Designing a minibinder against the thioesterase YbgC

A phenylalanine on an accessible strand is the landmark of this site on the acyl-CoA thioesterase YbgC. A 64-residue minibinder approaches it with both a strand and a helix.

Target sequence: MSDAMPANAGNPFQWPVRVYWEDTDAGGVVYHASYLRFMERARSEWLRAMGINQSLVKESTGLAFLVREMQIDFLRAALLDDELSVSVEIKERRAASILFAQTIRRADGAELIRAKVRVACVDIHRMRPVQIPADLIPGLPPKN

Starting binder sequence: MKRHRVRIPPLKGGFLPPPDSSADNIGGFRLIVSPDDDDDDDNAEIFDFDTFSELLDFMDKDLH

At the start, the binder's first strand makes backbone hydrogen bonds with target M70, I72 and that phenylalanine, F74. The following loop runs past target V67, R68 and R37, while the binder's helix meets target Y31, H32 and A33. Every structure and binding outcome here is computed rather than measured. Each design mutates the best binder so far, called the parent sequence.

Design 1. R5S and P18S are made together. Binder R5 lies against target Q71 and forms a salt bridge with D73, while binder P18 has no lasting contact. Per the model, the pair probably leaves affinity about the same, and the parent sequence stays. S5 hydrogen-bonds to target D73 and S18 to target E40, but binder D20 now sits near the like-charged E40. Gains and losses may cancel.

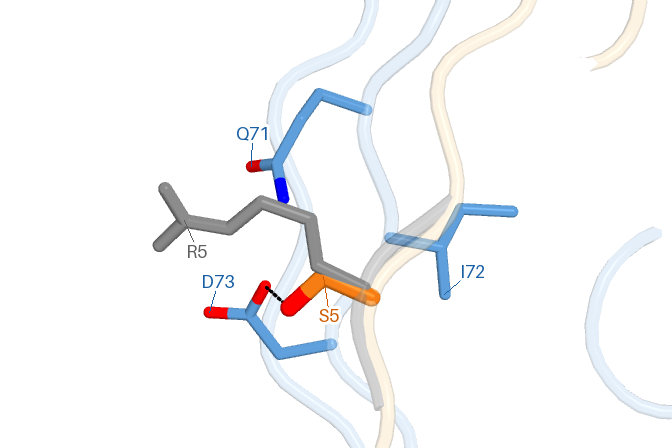
R5S is shown with target Q71, I72 and D73, with the old side chain gray, the new one orange and target residues blue. The close-ups each come from a single predicted structure, whose polar contacts are dashed; the discussion ignores those that don't recur across predictions.

Design 2. V6W changes a strand residue that pairs with the backbone of target I72 and rests on F74. The variant is predicted to behave as a severely compromised binder and is dropped. It cannot be placed reliably on the target, perhaps because tryptophan is too bulky to fit beside the paired strands.

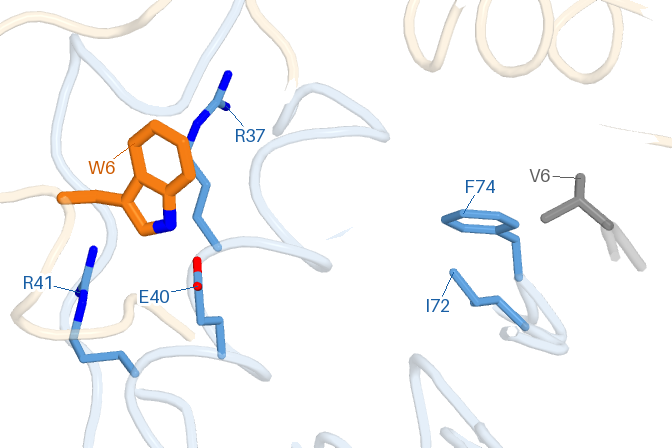
V6W is laid onto the parent's pose, with target R37, E40, R41, I72 and F74.

Design 3. F15E replaces a loop residue nestled among target L66, R68, V122, M127 and P129. Compared with the parent sequence, it is predicted to be much the weaker binder and is not kept. The binder shifts, E15 only grazes target R94, and the loop loses its backbone hydrogen bonds to target V67 and R68. A carboxylate probably suits this largely nonpolar pocket poorly.

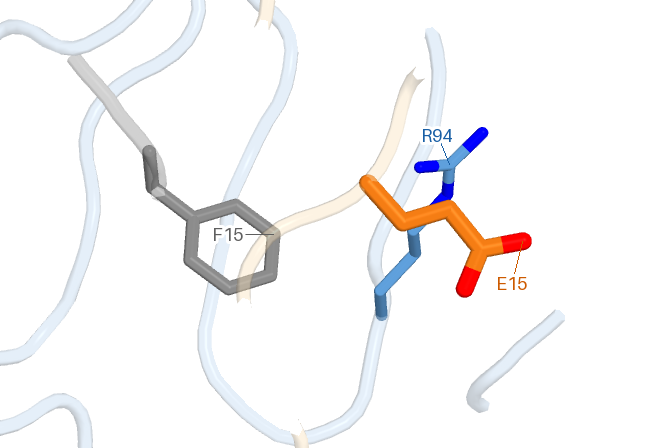
F15E is shown near target R94, with the old binder laid onto the new pose.

Design 4. H64N alters the binder's last residue, which only brushes target H32. The model says it greatly weakens the interface, so the parent sequence stays. No dependable bound arrangement emerges, a result that the faint original contact does not explain.

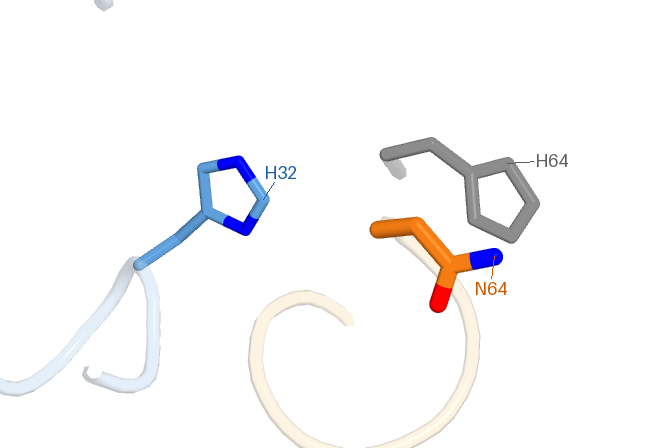
H64N is shown with target H32.

Design 5. L16F changes a loop residue that hydrogen-bonds to the backbone of target V67 and lies against V67 and M70. Per the model, it probably lowers affinity, and it is set aside. F16 keeps these contacts and adds target R68. The ring may fit less comfortably than leucine, though the contacts show no clear cause.

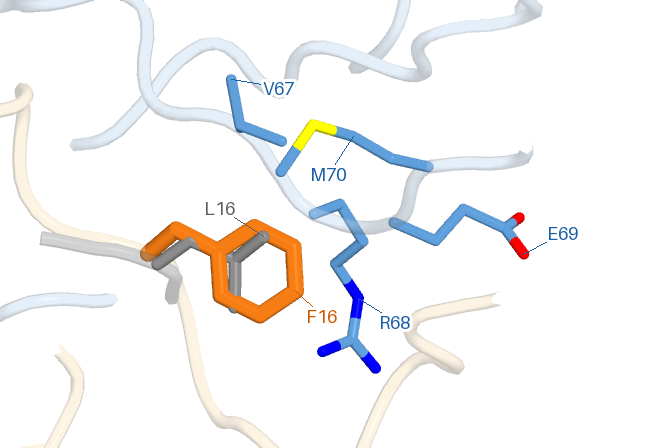
L16F is shown with target V67, R68, E69 and M70.

Design 6. R5N and D60Q come together. Binder R5 pairs with target D73, while D60, on the binder's helix, touches target Y31 and A33 and hydrogen-bonds to the backbone of H32 and A33. The variant behaves in prediction as a badly compromised binder and is discarded. It has no reliable placement. Aspartate is well suited to capping backbone amides at the start of a helix, so losing D60 may matter, but the two mutations cannot be separated.

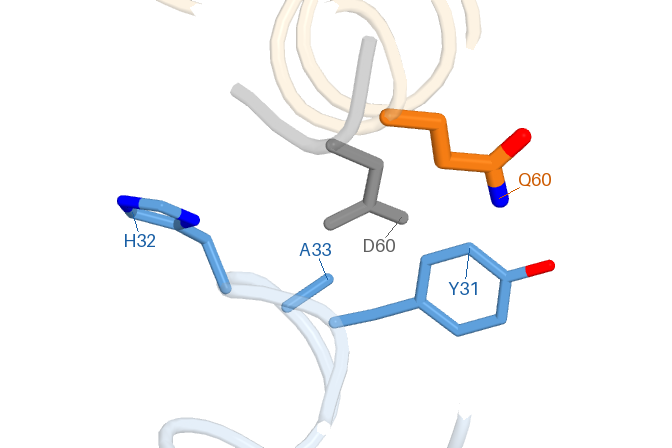
D60Q is laid onto the parent's pose, with target Y31, H32 and A33.

Design 7. H4F changes a strand residue that touches target H32 and F74, hydrogen-bonding to the former and to the backbone of the latter. Built from the parent sequence, this variant is predicted to be the stronger binder and becomes the new parent. F4 keeps the backbone pairing and both ring contacts, although the hydrogen bond to target H32 goes and binder L63 parts from H32. Nonpolar packing against two rings is probably worth more here than the polar bond.

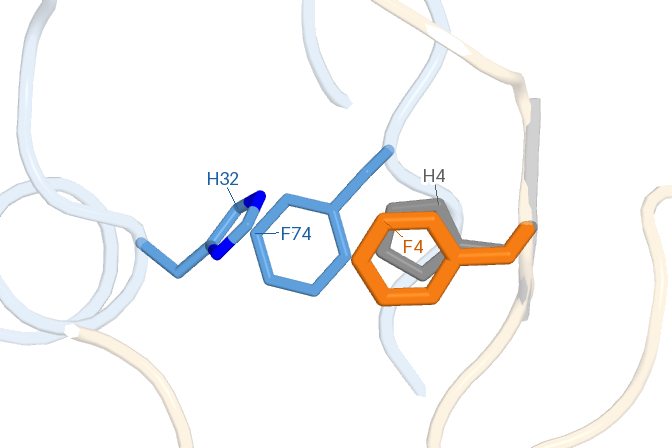
H4F is shown with target H32 and F74.

Design 8. D20L replaces a loop aspartate that forms a salt bridge with target R37. The model says it sharply weakens the interface, and it is not kept. L20 still lies against R37, but without the charge pairing. A large greasy side chain probably sits badly at this charged patch.

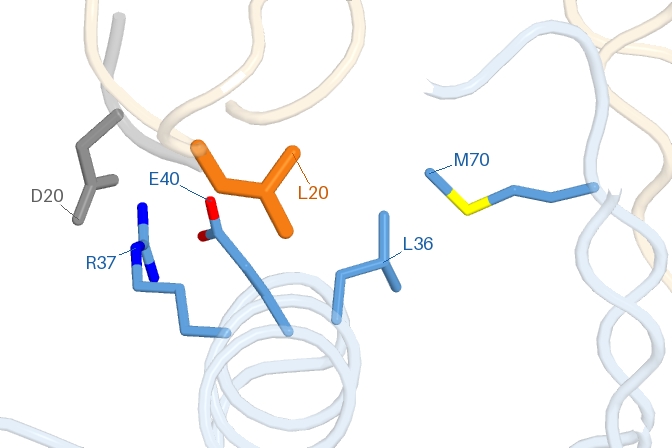
D20L is shown with target L36, R37, E40 and M70, with the old binder laid onto the new pose.

Design 9. F52I changes a helix residue that only skims target L36. Per the model, it probably lowers affinity a great deal, so F52 stays. I52 has no lasting target contact. Despite some new contacts elsewhere, binder V6, L16 and D60 lose their packing against target I72, M70 and A33, respectively. The phenylalanine may brace the binder and so position other residues.

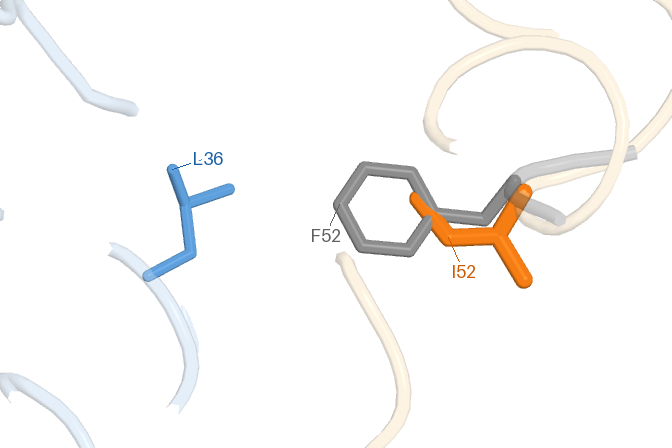
F52I is shown with target L36.

Design 10. R7K alters a strand residue resting on target Q71. The variant is predicted to behave as a poorer binder and is dropped. K7 keeps both the positive charge and the contact with Q71, so the contacts leave the loss unexplained.

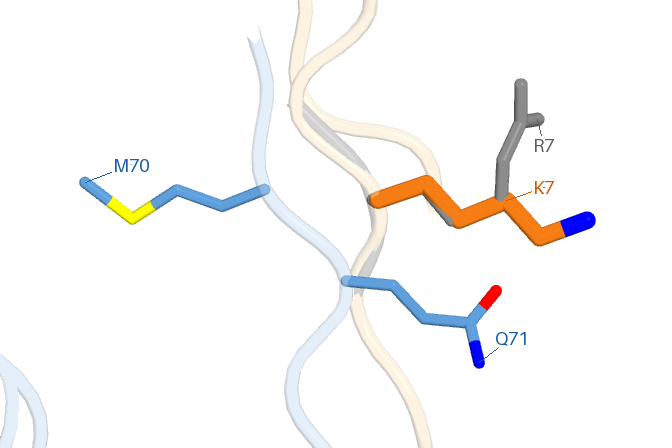
R7K is shown with target M70 and Q71.

Design 11. L16D replaces the loop leucine lying against target V67 and M70. Beside the parent sequence, it is predicted to be far the weaker binder and is discarded. No trustworthy complex emerges. Burying a charge against these nonpolar residues is probably costly.

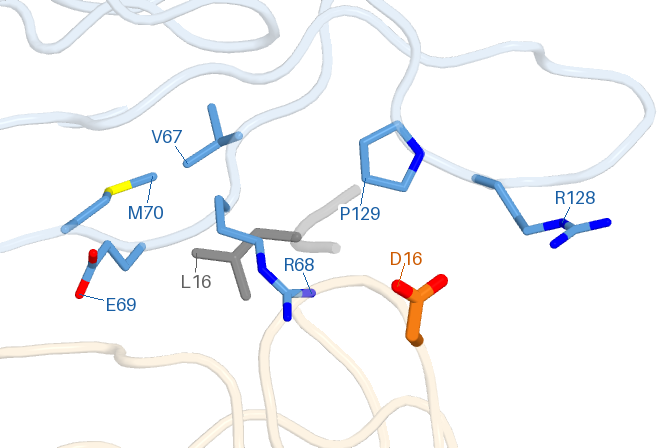
L16D is laid onto the parent's pose, with target V67, R68, E69, M70, R128 and P129.

Design 12. I8Y and P19Y are combined. Binder I8 pairs with the backbone of target M70, and P19, in the binder's loop, sits against target L36, R37 and E40. The model says the pair greatly weakens the interface, and neither is kept. The binder's position becomes uncertain. Either tyrosine could crowd the site, or the loop may need proline's rigidity.

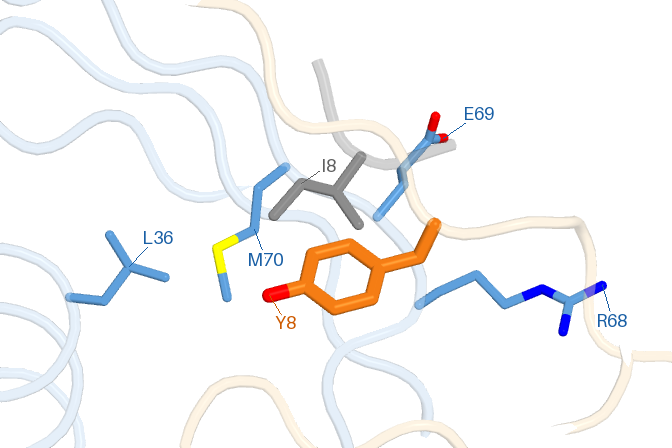
I8Y is laid onto the parent's pose, with target L36, R68, E69 and M70.

Design 13. D20A changes the aspartate paired with target R37. Per the model, it probably lowers affinity, and the parent sequence stays. A20 makes no lasting contact, and binder R3 comes near the like-charged target R76. Alanine, like leucine, offers this patch no polar group, and its smaller size may explain the milder penalty.

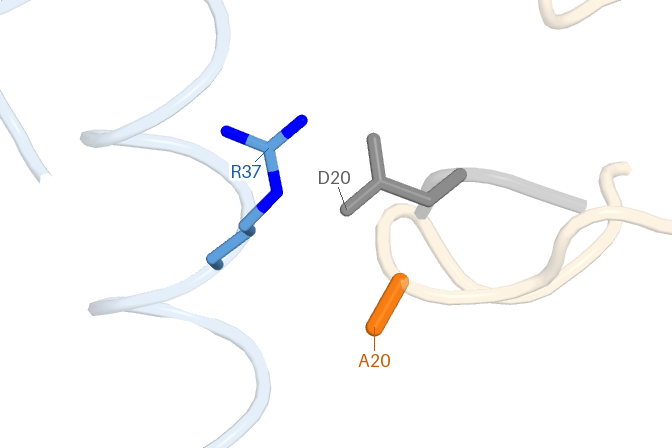
D20A is shown with target R37.

Design 14. P9Q and F15Y are made together. Binder P9, on the first strand, grazes target R68 and E69, while binder F15 fills the pocket of target L66, R68, A120, V122, M127 and P129. The variant is predicted to behave as an improved binder, and both mutations join H4F in the parent sequence. Q9 remains peripheral. Y15 trades target P129 for V67 and hydrogen-bonds to R68, while binder P10 and G14 lose their contacts with R68. Tyrosine plausibly preserves ring packing while adding a polar bond, but neither mutation is tested alone.

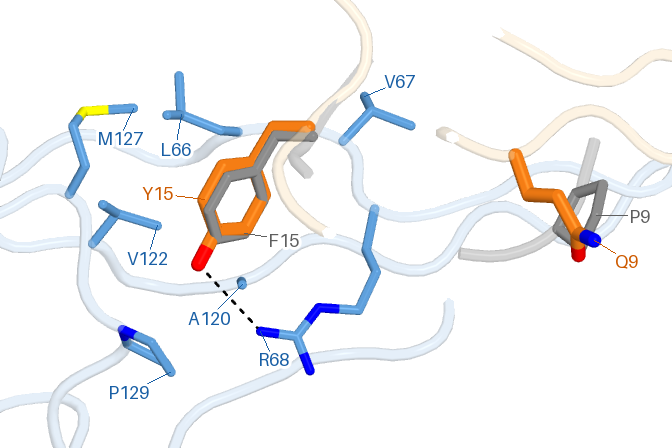
F15Y and P9Q are shown with target L66, V67, R68, A120, V122, M127 and P129.

Design 15. D20S accompanies F29Y. Binder D20 pairs with target R37, and F29, on the binder's second strand, has no lasting target contact. The variant is predicted to be neither stronger nor weaker than the parent sequence, which stays. Neither new residue engages the target consistently. The salt bridge may be dispensable if a small polar residue takes the position.

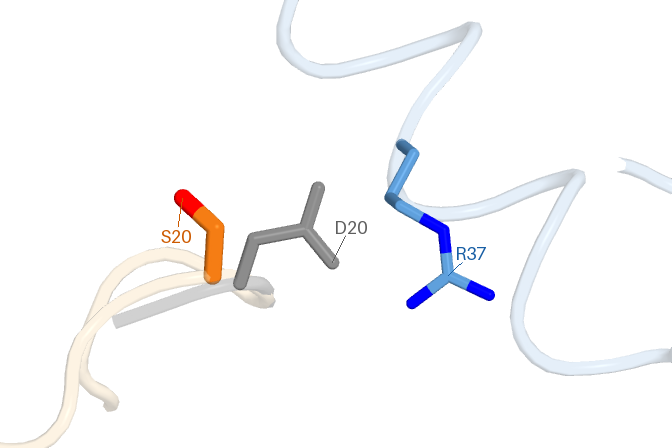
D20S is shown with target R37.

Design 16. R3K and K61E come together. Binder R3 rests on target L75, while K61, on the binder's helix, makes no persistent contact. The model says the pair leaves the interface essentially intact, and the parent sequence is retained. K3 still touches L75 and E61 stays unengaged, which probably explains why even a charge reversal is tolerated.

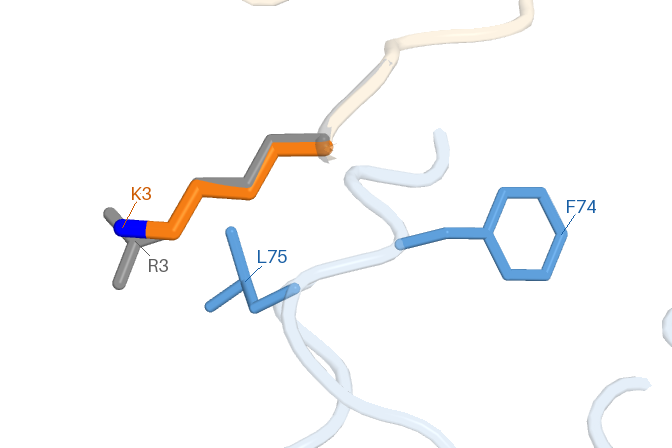
R3K is shown with target F74 and L75.

Design 17. M59Q is paired with H64R. M59, on the binder's helix, lies against target H32 and F74, while binder H64 has no lasting contact in this parent. Per the model, the pair probably lowers affinity, and it is dropped. Q59 keeps methionine's partners and R64 gains a salt bridge with target D25, but binder D60 loses its packing against target A33. A polar amide may suit the two rings less well, though either mutation could be responsible.

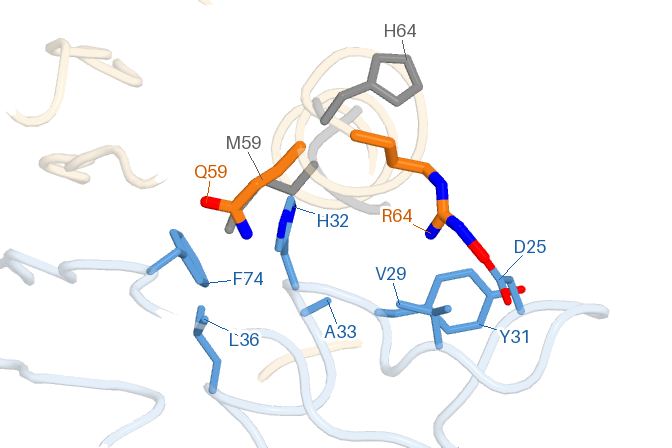
M59Q and H64R are shown with target D25, V29, Y31, H32, A33, L36 and F74.

Design 18. R3Y and D60E are combined. Binder R3 touches target L75, and binder D60 touches target Y31 and A33, hydrogen-bonding to the A33 backbone. The variant behaves in prediction as a compromised binder and is not kept. Y3 still meets L75. E60 leaves A33 for a salt bridge with target R37, and binder M59 loses a backbone hydrogen bond to target H32. The longer acid may unsettle the helix's fit, although its effect is not isolated.

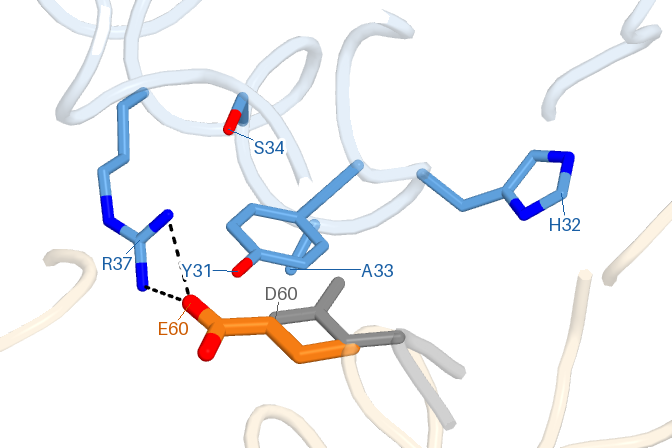
D60E is shown with target Y31, H32, A33, S34 and R37.

Design 19. D20S alone replaces the partner of target R37. Built from the parent sequence, it is predicted to bind about equally well, so the parent stays. S20 only brushes R37, and binder L16 loses contact with target E69. Polarity seems to matter more here than charge, with the caution that leucine and alanine are tested on an earlier parent.

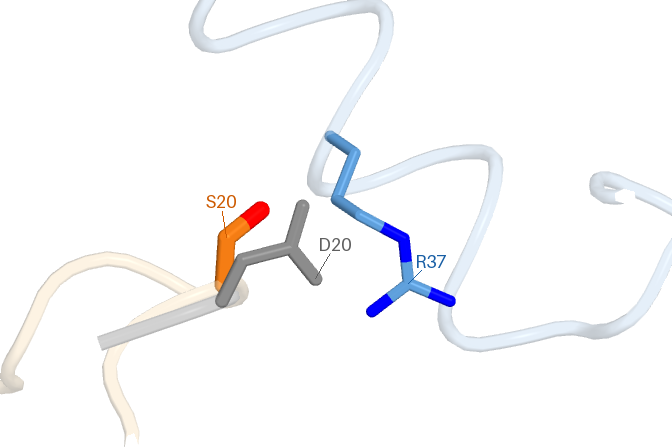
The single mutation D20S is shown with target R37.

The best design overall is design 14, which carries H4F, P9Q and F15Y. Its interface is modelled with confidence, and it is predicted to bind far better than the start.

Final binder sequence: MKRFRVRIQPLKGGYLPPPDSSADNIGGFRLIVSPDDDDDDDNAEIFDFDTFSELLDFMDKDLH

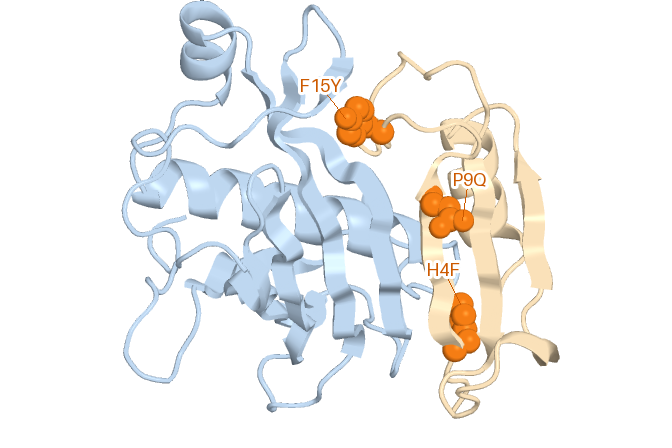
The whole final complex is shown with the target pale blue, the binder pale orange and the side chains changed by H4F, P9Q and F15Y as orange spheres.

Against this target, the predictions favor a binder strand that pairs with target F74, I72 and M70 through positions 4, 6 and 8, with phenylalanine at 4 and a compact residue at 6. In the binder's loop, they favor an aromatic ring at 15 (best as tyrosine accompanied by Q9), leucine at 16, and a small polar residue, aspartate or serine, at 20. On the binder's helix, they favor keeping F52 and, on evidence from paired mutations only, nonpolar M59 and the short acid D60. Binder R7 and H64 are also preferred, for reasons that remain unclear. The predictions argue against acids at 15 or 16, large rings at 6 or 16, and nonpolar side chains at 20.